User: The target is GTP-dependent dephospho-CoA kinase from Methanospirillum hungatei JF-1: MRILPARHRQLFKEPFGTLFHSFEEVLKFLPGKTVFSVGDVVTANLLRAGRPPEVAIVDGHTMRQPYPGVNIPEYHQLLVKNPAGGLTEDLIDATQIAASRQGTVIQVEGEEDLAVVPLAMHAPLGTVILYGQPGEGVVLLSITPAMKKRAEELFTCFEEVSTPTAREVFNI

The starting binder is a nanobody: EVQLVESGGGLVQPGGSLRLSCAASGRPISYYTMAWYRQAPGKGRELVAGISPLDRTNYADSVKGRFTISRDNAKNTLYLQMNSLRPEDTAVYYCAATPWLFSRGRRYTESDFDYWGQGTLVTVSS

Structure prediction before any mutation:
Amino acid sequence: MRILPARHRQLFKEPFGTLFHSFEEVLKFLPGKTVFSVGDVVTANLLRAGRPPEVAIVDGHTMRQPYPGVNIPEYHQLLVKNPAGGLTEDLIDATQIAASRQGTVIQVEGEEDLAVVPLAMHAPLGTVILYGQPGEGVVLLSITPAMKKRAEELFTCFEEVSTPTAREVFNI
Amino acid sequence: EVQLVESGGGLVQPGGSLRLSCAASGRPISYYTMAWYRQAPGKGRELVAGISPLDRTNYADSVKGRFTISRDNAKNTLYLQMNSLRPEDTAVYYCAATPWLFSRGRRYTESDFDYWGQGTLVTVSS
Repeated sequence: MRILPARHRQLFKEPFGTLFHSFEEVLKFLPGKTVFSVGDVVTANLLRAGRPPEVAIVDGHTMRQPYPGVNIPEYHQLLVKNPAGGLTEDLIDATQIAASRQGTVIQVEGEEDLAVVPLAMHAPLGTVILYGQPGEGVVLLSITPAMKKRAEELFTCFEEVSTPTAREVFNI
Repeated sequence: EVQLVESGGGLVQPGGSLRLSCAASGRPISYYTMAWYRQAPGKGRELVAGISPLDRTNYADSVKGRFTISRDNAKNTLYLQMNSLRPEDTAVYYCAATPWLFSRGRRYTESDFDYWGQGTLVTVSS
């Protein structure tokens, strides 16, 4: 698992892309684009608008009480565990698979928010990624060569931990 | 929903080889973690080998270097090449699939797999 150290959390408080204060504002940018979504709310809004994303990453811990409108049963399902504060190899692999084999939902047991980084790294050029900024709106990320390079830089902020003891220290 | 059917089991001499096949239908196995399990008489099921959608492989220590897991996504088929067979390899071999991803170092448990075949018997005896 890769952990985001506290010293780097400031880099992730800024929107990775363009912040819009309402979901309706982003719809005009979607025609003719491949669209990926990260988060239950943005995914539900896409489905409600009749514009399903080609890839969705959703939080699996709401599965006992499913968030309405995020179920896409005809899509291929990839299930992963991702504890808060980092990126598991499972989630990184899932983003690689989904970006190349679209029509896929990644169901995350844990936290999915940081998946936007590896998803941007693997996404085809010209893809639009939408994710929610809690309390602020929706971020639109256009995948360009410069943006993929920025995503790779953000990914280097994560530090690999190899043992339960290392995870226990960071998680406690 | 995925349906799995094993074939290729049989009787073989110690030191011999067999190739097991698992034909899948319903959904592409390219989206699944696939595994071979085996169950010897009077014992629980044990993991033999696993392969991820990215072709990352894992082997039980008892079969490492002798067995090779592989898949052909175009034929929707999983394989287990078994070489240098031993009497202790005698078991019913099962193909299994799950939508869960398991990275390097994460252990599979039997309960992690949602789809199972009926099994194919391998007997290693002189």

Where does it sit?

Reply: Against the target's strand around L79 and its helix around D90 to I97. In the binder's CDR3, P99 and L101 form backbone hydrogen bonds with target L79, while S103 and R106 engage target D90. CDR2 rests on the helix, and CDR1 meets target H76 and R101. Numbering is sequential along each chain, not by an antibody scheme.

All structures and effects here come from comparing computed predictions, not from measurements. Each round is judged against the reference, the best design so far.

User: In what direction, if any, would S to T at position 103 move binding?

Reply: Downward, by prediction. Binder S103 hydrogen-bonds to target D90 through both backbone and side chain. Threonine keeps those bonds and adds contacts with target E89 and R167, so the contacts do not explain the loss. Serine stays.

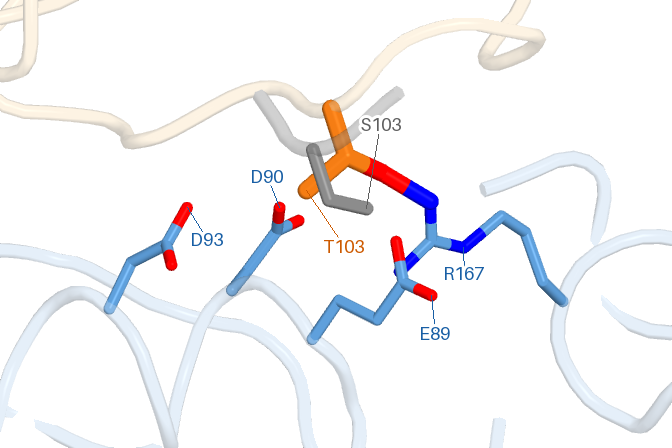
S to T at position 103, with the old side chain gray, the new one orange, and target E89, D90, D93 and R167 blue. Each close-up shows one of several predicted models, with close polar atoms joined by dashes; a bond that most other predictions lack is treated as absent in the text.

User: How does T to R at position 109 compare with the reference in affinity?

Reply: It is predicted to match it closely. This CDR3 threonine has no stable contact, whereas arginine reaches target E168, V169 and F170. Touching that terminal stretch brings no evident benefit, and the mutation is not kept.

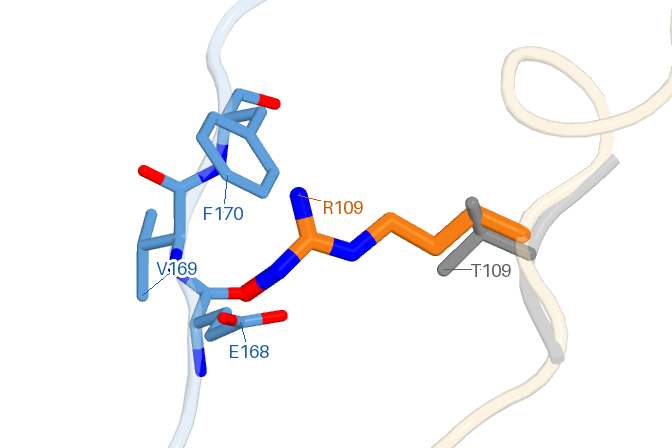
T to R at position 109, beside target E168, V169 and F170.

User: Characterise the combined effect of Y to F at position 31, W to R at position 100 and T to R at position 109.

Reply: Favourable: predicted binding improves. Binder F31 loses tyrosine's hydrogen bond to the target R101 backbone, but keeps its packing and adds target I97. Binder W100 lies against target L79, V80, K81 and E109, a patch that arginine only grazes. Binder R109 makes no lasting contact. No single mutation can take the credit, and all three enter the reference.

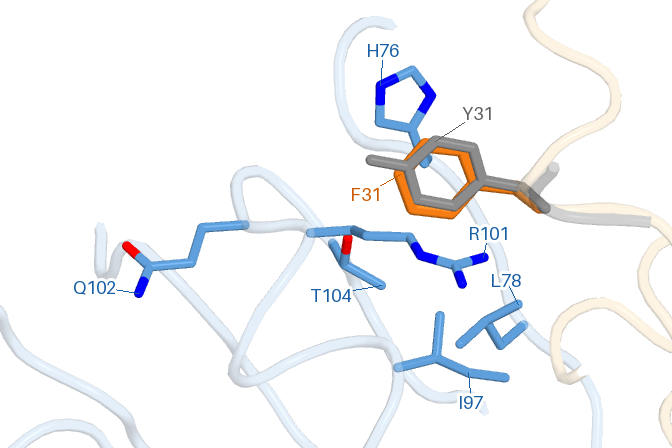
Y to F at position 31, among target H76, L78, I97, R101, Q102 and T104.

User: Would R to P at position 107 bind weaker than the reference, or stronger?

Reply: Weaker, the prediction says, so it is set aside. Neither residue holds a contact with the target. Proline restricts the backbone and may reshape CDR3; elsewhere, binder R109 comes near the like-charged target K81.

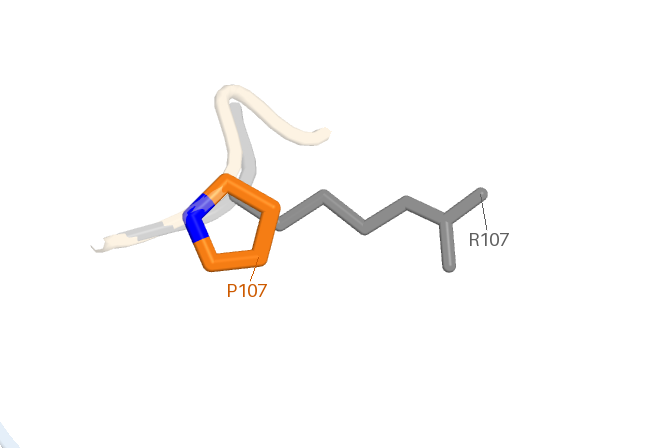
R to P at position 107, with no target residue close enough to draw.

User: Which way, if any, would S to D at position 30 move binding?

Reply: Predicted binding stays about where it is. Aspartate retains the backbone hydrogen bond to target R101 and adds a salt bridge with it. The cost of stripping water from the charges may cancel the gain. Serine remains.

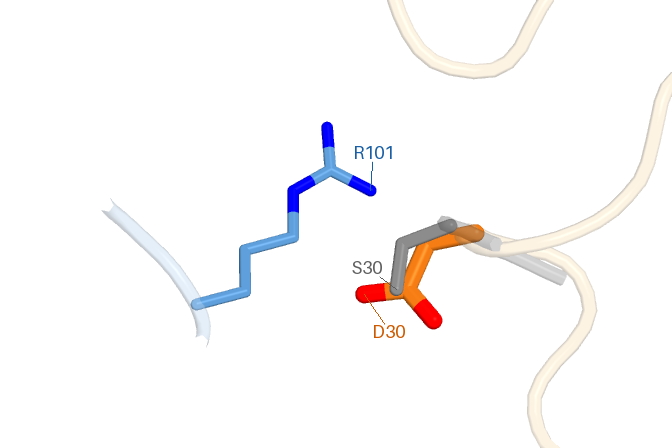
S to D at position 30, beside target R101.

User: How does a variant with L to V at position 101, F to V at position 102 and R to P at position 107 compare?

Reply: It slightly outperforms the reference in predicted affinity, and replaces it. Binder V101 keeps the backbone bond to target L79 and the hydrophobic contacts with V80, A94 and I97, trading target D93 for L78. Binder position 102 still only brushes target D90, and P107 has no steady partner. Proline alone was unfavourable, so the valines may compensate for it.

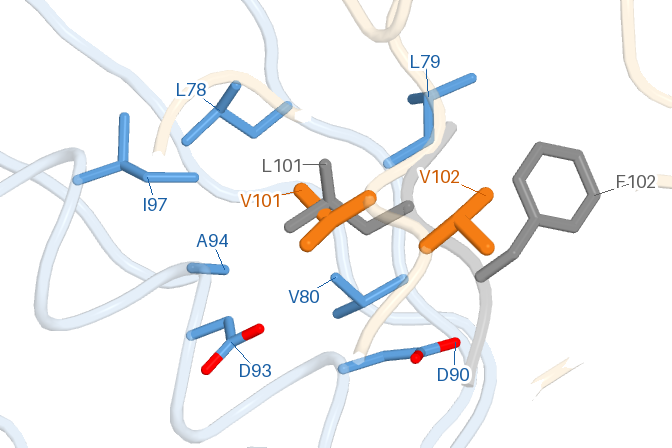
L to V at position 101 and F to V at position 102, near target L78, L79, V80, D90, A94 and I97.

User: Characterise F to Y at position 31, P to L at position 99 and V to F at position 101 together.

Reply: Very unfavourable: predicted binding suffers greatly, and the binder cannot be placed reliably. In the reference, F31 touches target H76 and R101, while P99 and V101 pair with the target L79 backbone. Larger residues could disrupt that pairing, though the mutations are not separated here.

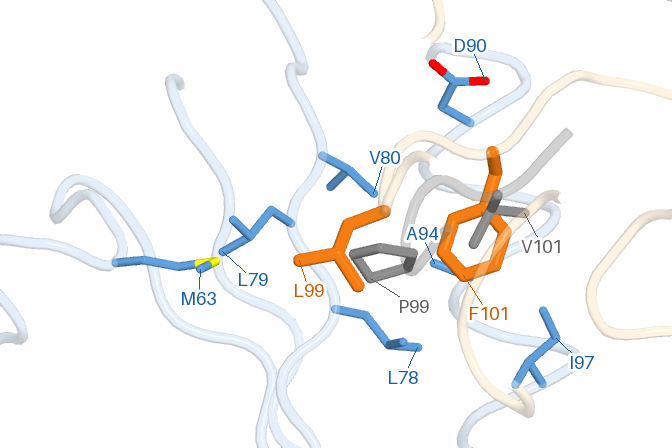
V to F at position 101 and P to L at position 99, near target L78, L79, V80, A94 and I97.

User: Would V to Y at position 101 alone bind weaker or stronger?

Reply: Far weaker, by prediction, with no trustworthy pose. Valine sits between the target's strand and helix, against L78, V80, A94 and I97. A large ring with a polar tip probably does not fit there. Valine stays.

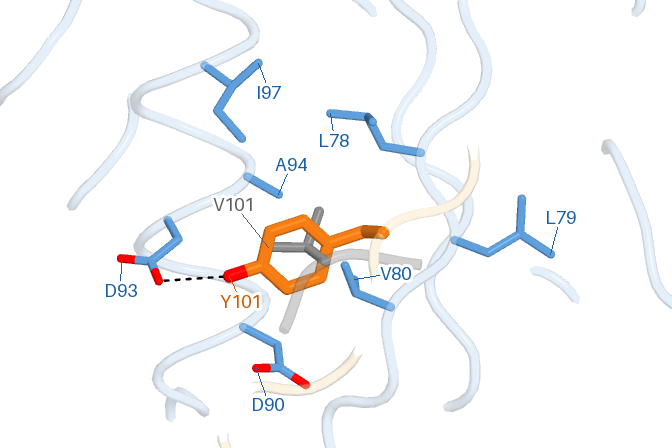
V to Y at position 101, among target L78, L79, V80, D90, A94 and I97.

User: In what direction would T to G at position 98 move binding?

Reply: Upward in the prediction, and the mutation joins the reference. Neither residue steadily touches the target, but binder S103 gains a hydrogen bond to the target D90 backbone. Glycine's flexibility may let CDR3 settle more comfortably.

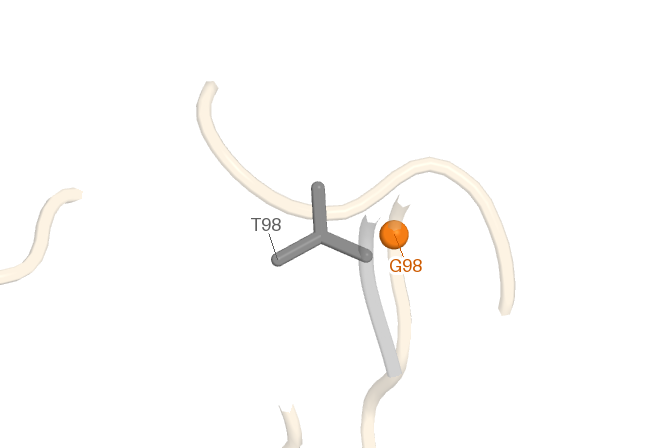
T to G at position 98, with no target residue close enough to draw.

User: How do R to K at position 27, S to Q at position 30 and F to L at position 31 together compare with the reference?

Reply: They fall short in predicted affinity and are dropped. Binder K27 loses arginine's salt bridge to target E74. Binder Q30 bonds to target R101 by side chain instead of backbone, and L31 still touches target H76 and R101, adding a bond to H76. However, binder P28 and P53 lose their respective contacts with those two residues, suggesting a less well seated edge.

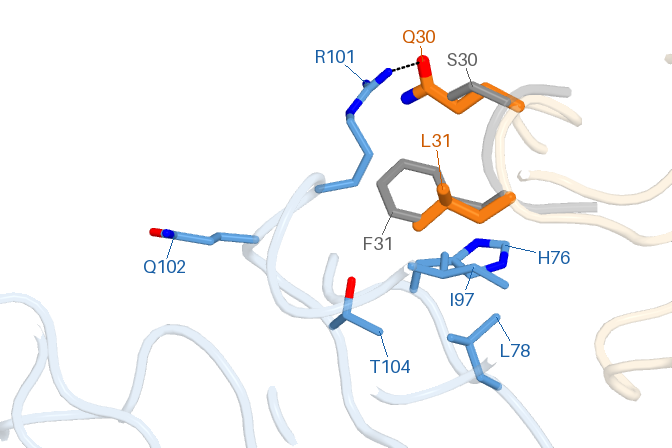
F to L at position 31 and S to Q at position 30, near target H76, L78, I97 and R101.

User: Characterise the effect of Y to L at position 32.

Reply: Favourable: modelled binding improves, and leucine is carried forward. Neither side chain at this CDR1 position has a stable target contact, and binder G105 loses a hydrogen bond to target R167. The contacts leave the gain unexplained.

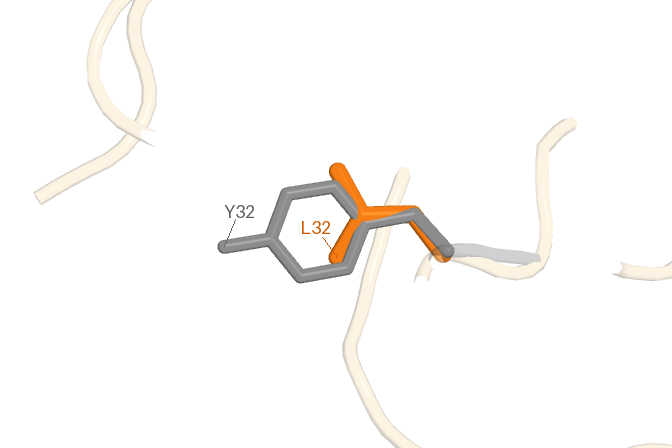
Y to L at position 32, with no target residue close enough to draw.

User: Would F to Y at position 31 bind weaker or stronger?

Reply: Probably neither; the predictions are roughly equal. Both rings rest on target H76 and R101, and the hydroxyl adds a bond to the target Q102 backbone. That bond seems to offer little net benefit, and phenylalanine stays.

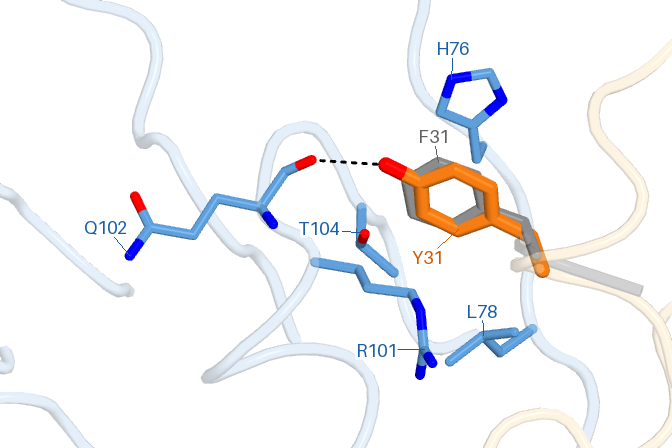
F to Y at position 31, beside target H76, L78, R101, Q102 and T104.

User: Which way would F to Y at position 31, R to W at position 100 and V to L at position 101 move binding?

Reply: Sharply downward, by prediction, leaving no dependable pose. In the reference, R100 now lies on target L79 and forms a salt bridge with target E109, which tryptophan cannot do. Tyrosine alone was neutral, so suspicion falls on binder positions 100 and 101. All three are starting residues, so their fit apparently depends on the surrounding sequence.

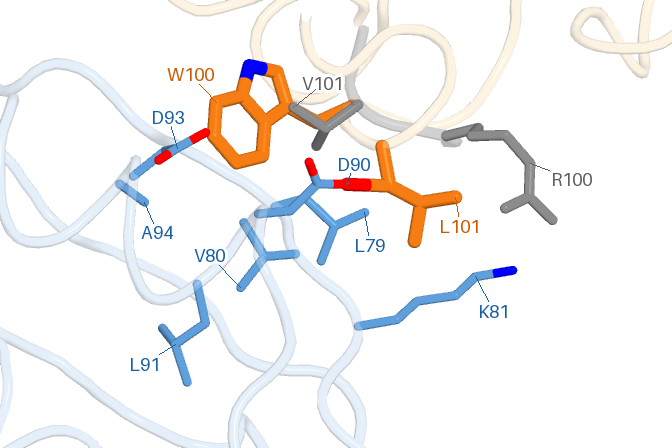
V to L at position 101 and R to W at position 100, with the old binder laid onto the new pose, near target L79, V80, K81, D90 and A94.

User: How does R to E at position 100 compare with the reference?

Reply: It is predicted to fall short. Glutamate still rests on target L79, but its salt bridge goes to target K81 instead of E109. Either charge finds a partner, yet the pairing with E109 appears more useful. Arginine remains.

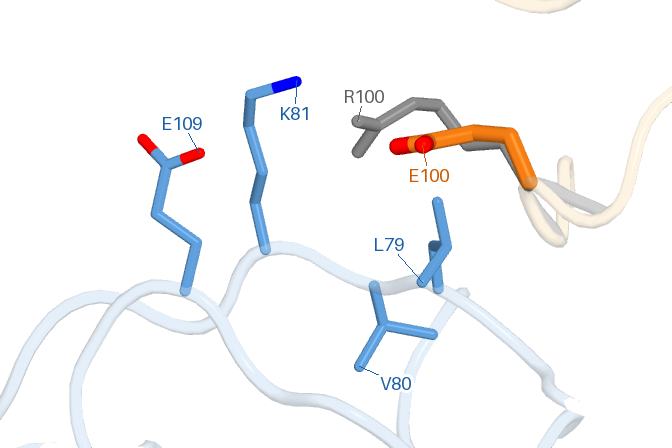
R to E at position 100, beside target L79, V80, K81 and E109.

User: Characterise S to R at position 30, P to V at position 53 and R to W at position 100 together.

Reply: Strongly unfavourable in the prediction. Binder R30 and V53 preserve the backbone bonds to target R101, and V53 still touches target I97. Tryptophan covers more of the target strand but gives up the bridge to E109. That loss may contribute, as may binder L54 parting from target Q96. None is kept.

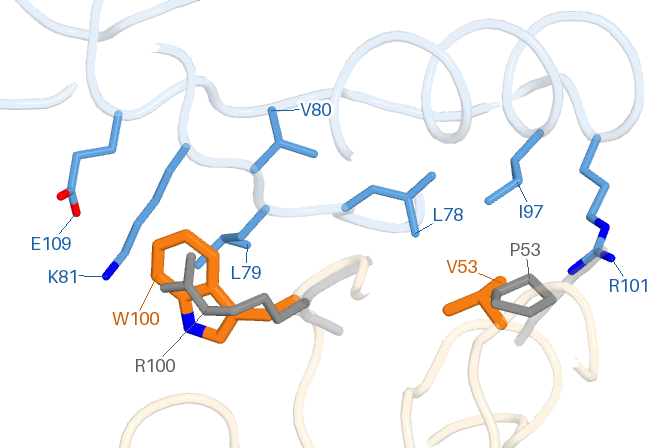
R to W at position 100 and P to V at position 53, near target L79, V80, K81, I97, R101 and E109.

User: Would L to S at position 54 bind weaker or stronger?

Reply: It is expected to bind much weaker. This CDR2 leucine lies across target D93, Q96 and I97, whereas serine merely skims target I97 and R101. A small polar side chain probably leaves that helix face uncovered. Leucine stays.

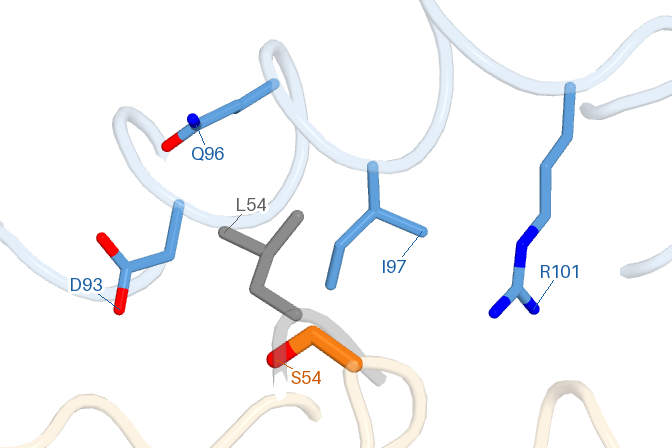
L to S at position 54, beside target D93, Q96, I97 and R101.

User: In what direction would S to R at position 30, R to W at position 100 and V to Y at position 102 move binding?

Reply: Steeply downward, by prediction, with a pose too uncertain to read. In the reference, S30 bonds to target R101, R100 pairs with target E109, and V102 hardly meets target D90. Losing the charge pair while adding two large rings to CDR3 is a plausible cause.

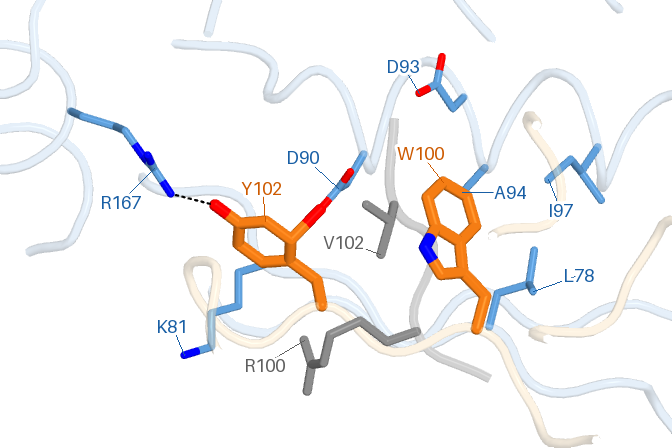
R to W at position 100 and V to Y at position 102, near target L78, K81, D90, D93 and I97.

User: How does a variant with S to D at position 30, D to G at position 55 and R to W at position 100 compare?

Reply: It falls far short in predicted affinity, and no reliable pose emerges. Binder D30 was neutral earlier, and D55 has no steady target contact. Losing arginine's bridge to target E109 is again suspect, although glycine could also loosen CDR2. The reference stands.

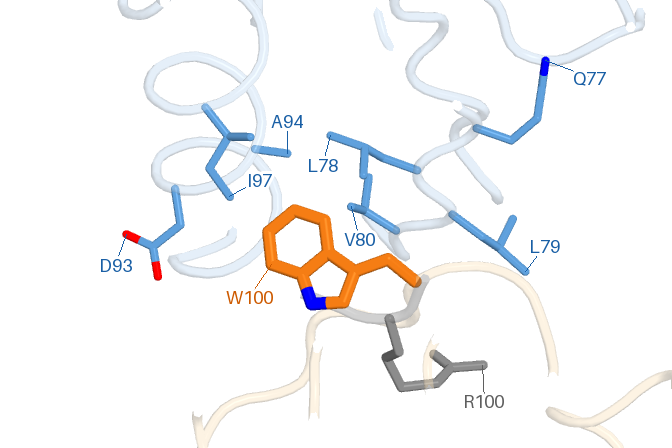
R to W at position 100, near target Q77, L78, L79, V80, D93, A94 and I97.

User: Which design comes out best overall?

Reply: The one carrying F31, L32, G98, R100, V101, V102, P107 and R109. It is predicted to bind far better than the start, with a confidently modelled interface: EVQLVESGGGLVQPGGSLRLSCAASGRPISFLTMAWYRQAPGKGRELVAGISPLDRTNYADSVKGRFTISRDNAKNTLYLQMNSLRPEDTAVYYCAAGPRVVSRGRPYRESDFDYWGQGTLVTVSS

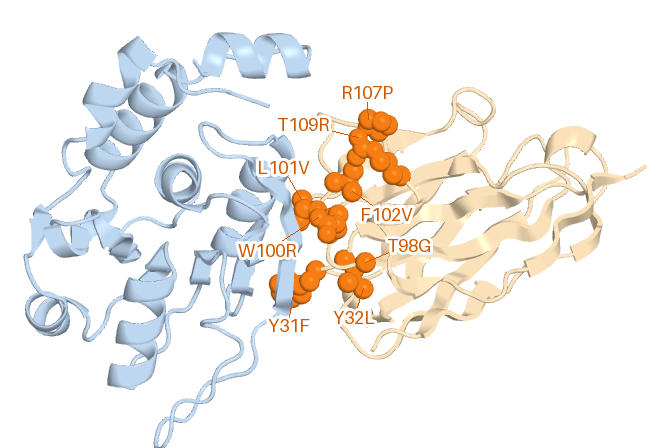
The whole final complex, with the target pale blue, the binder pale orange and side chains that differ from the start as orange spheres.

User: What does this target want from a binder?

Reply: The predictions favour a CDR3 that pairs with the target L79 backbone through positions 99 and 101, with a compact hydrophobic residue such as valine at 101. They prefer arginine at binder position 100, facing target E109, and serine over threonine at 103, which joins R106 in holding target D90.

In CDR2, they favour leucine at 54 against the target helix, alongside binder R56 and its salt bridge to target D93. In CDR1, either phenylalanine or tyrosine at 31 suits target H76 and R101. Binder G98 and L32 help without direct contact, perhaps through loop shape.

In the binder, the predictions argue against an aromatic ring at 101, serine at 54 and glutamate at 100. Every variant restoring W100 fares far worse, though always with other mutations. Extra contacts alone, as from binder D30 or R109, bring no clear predicted gain.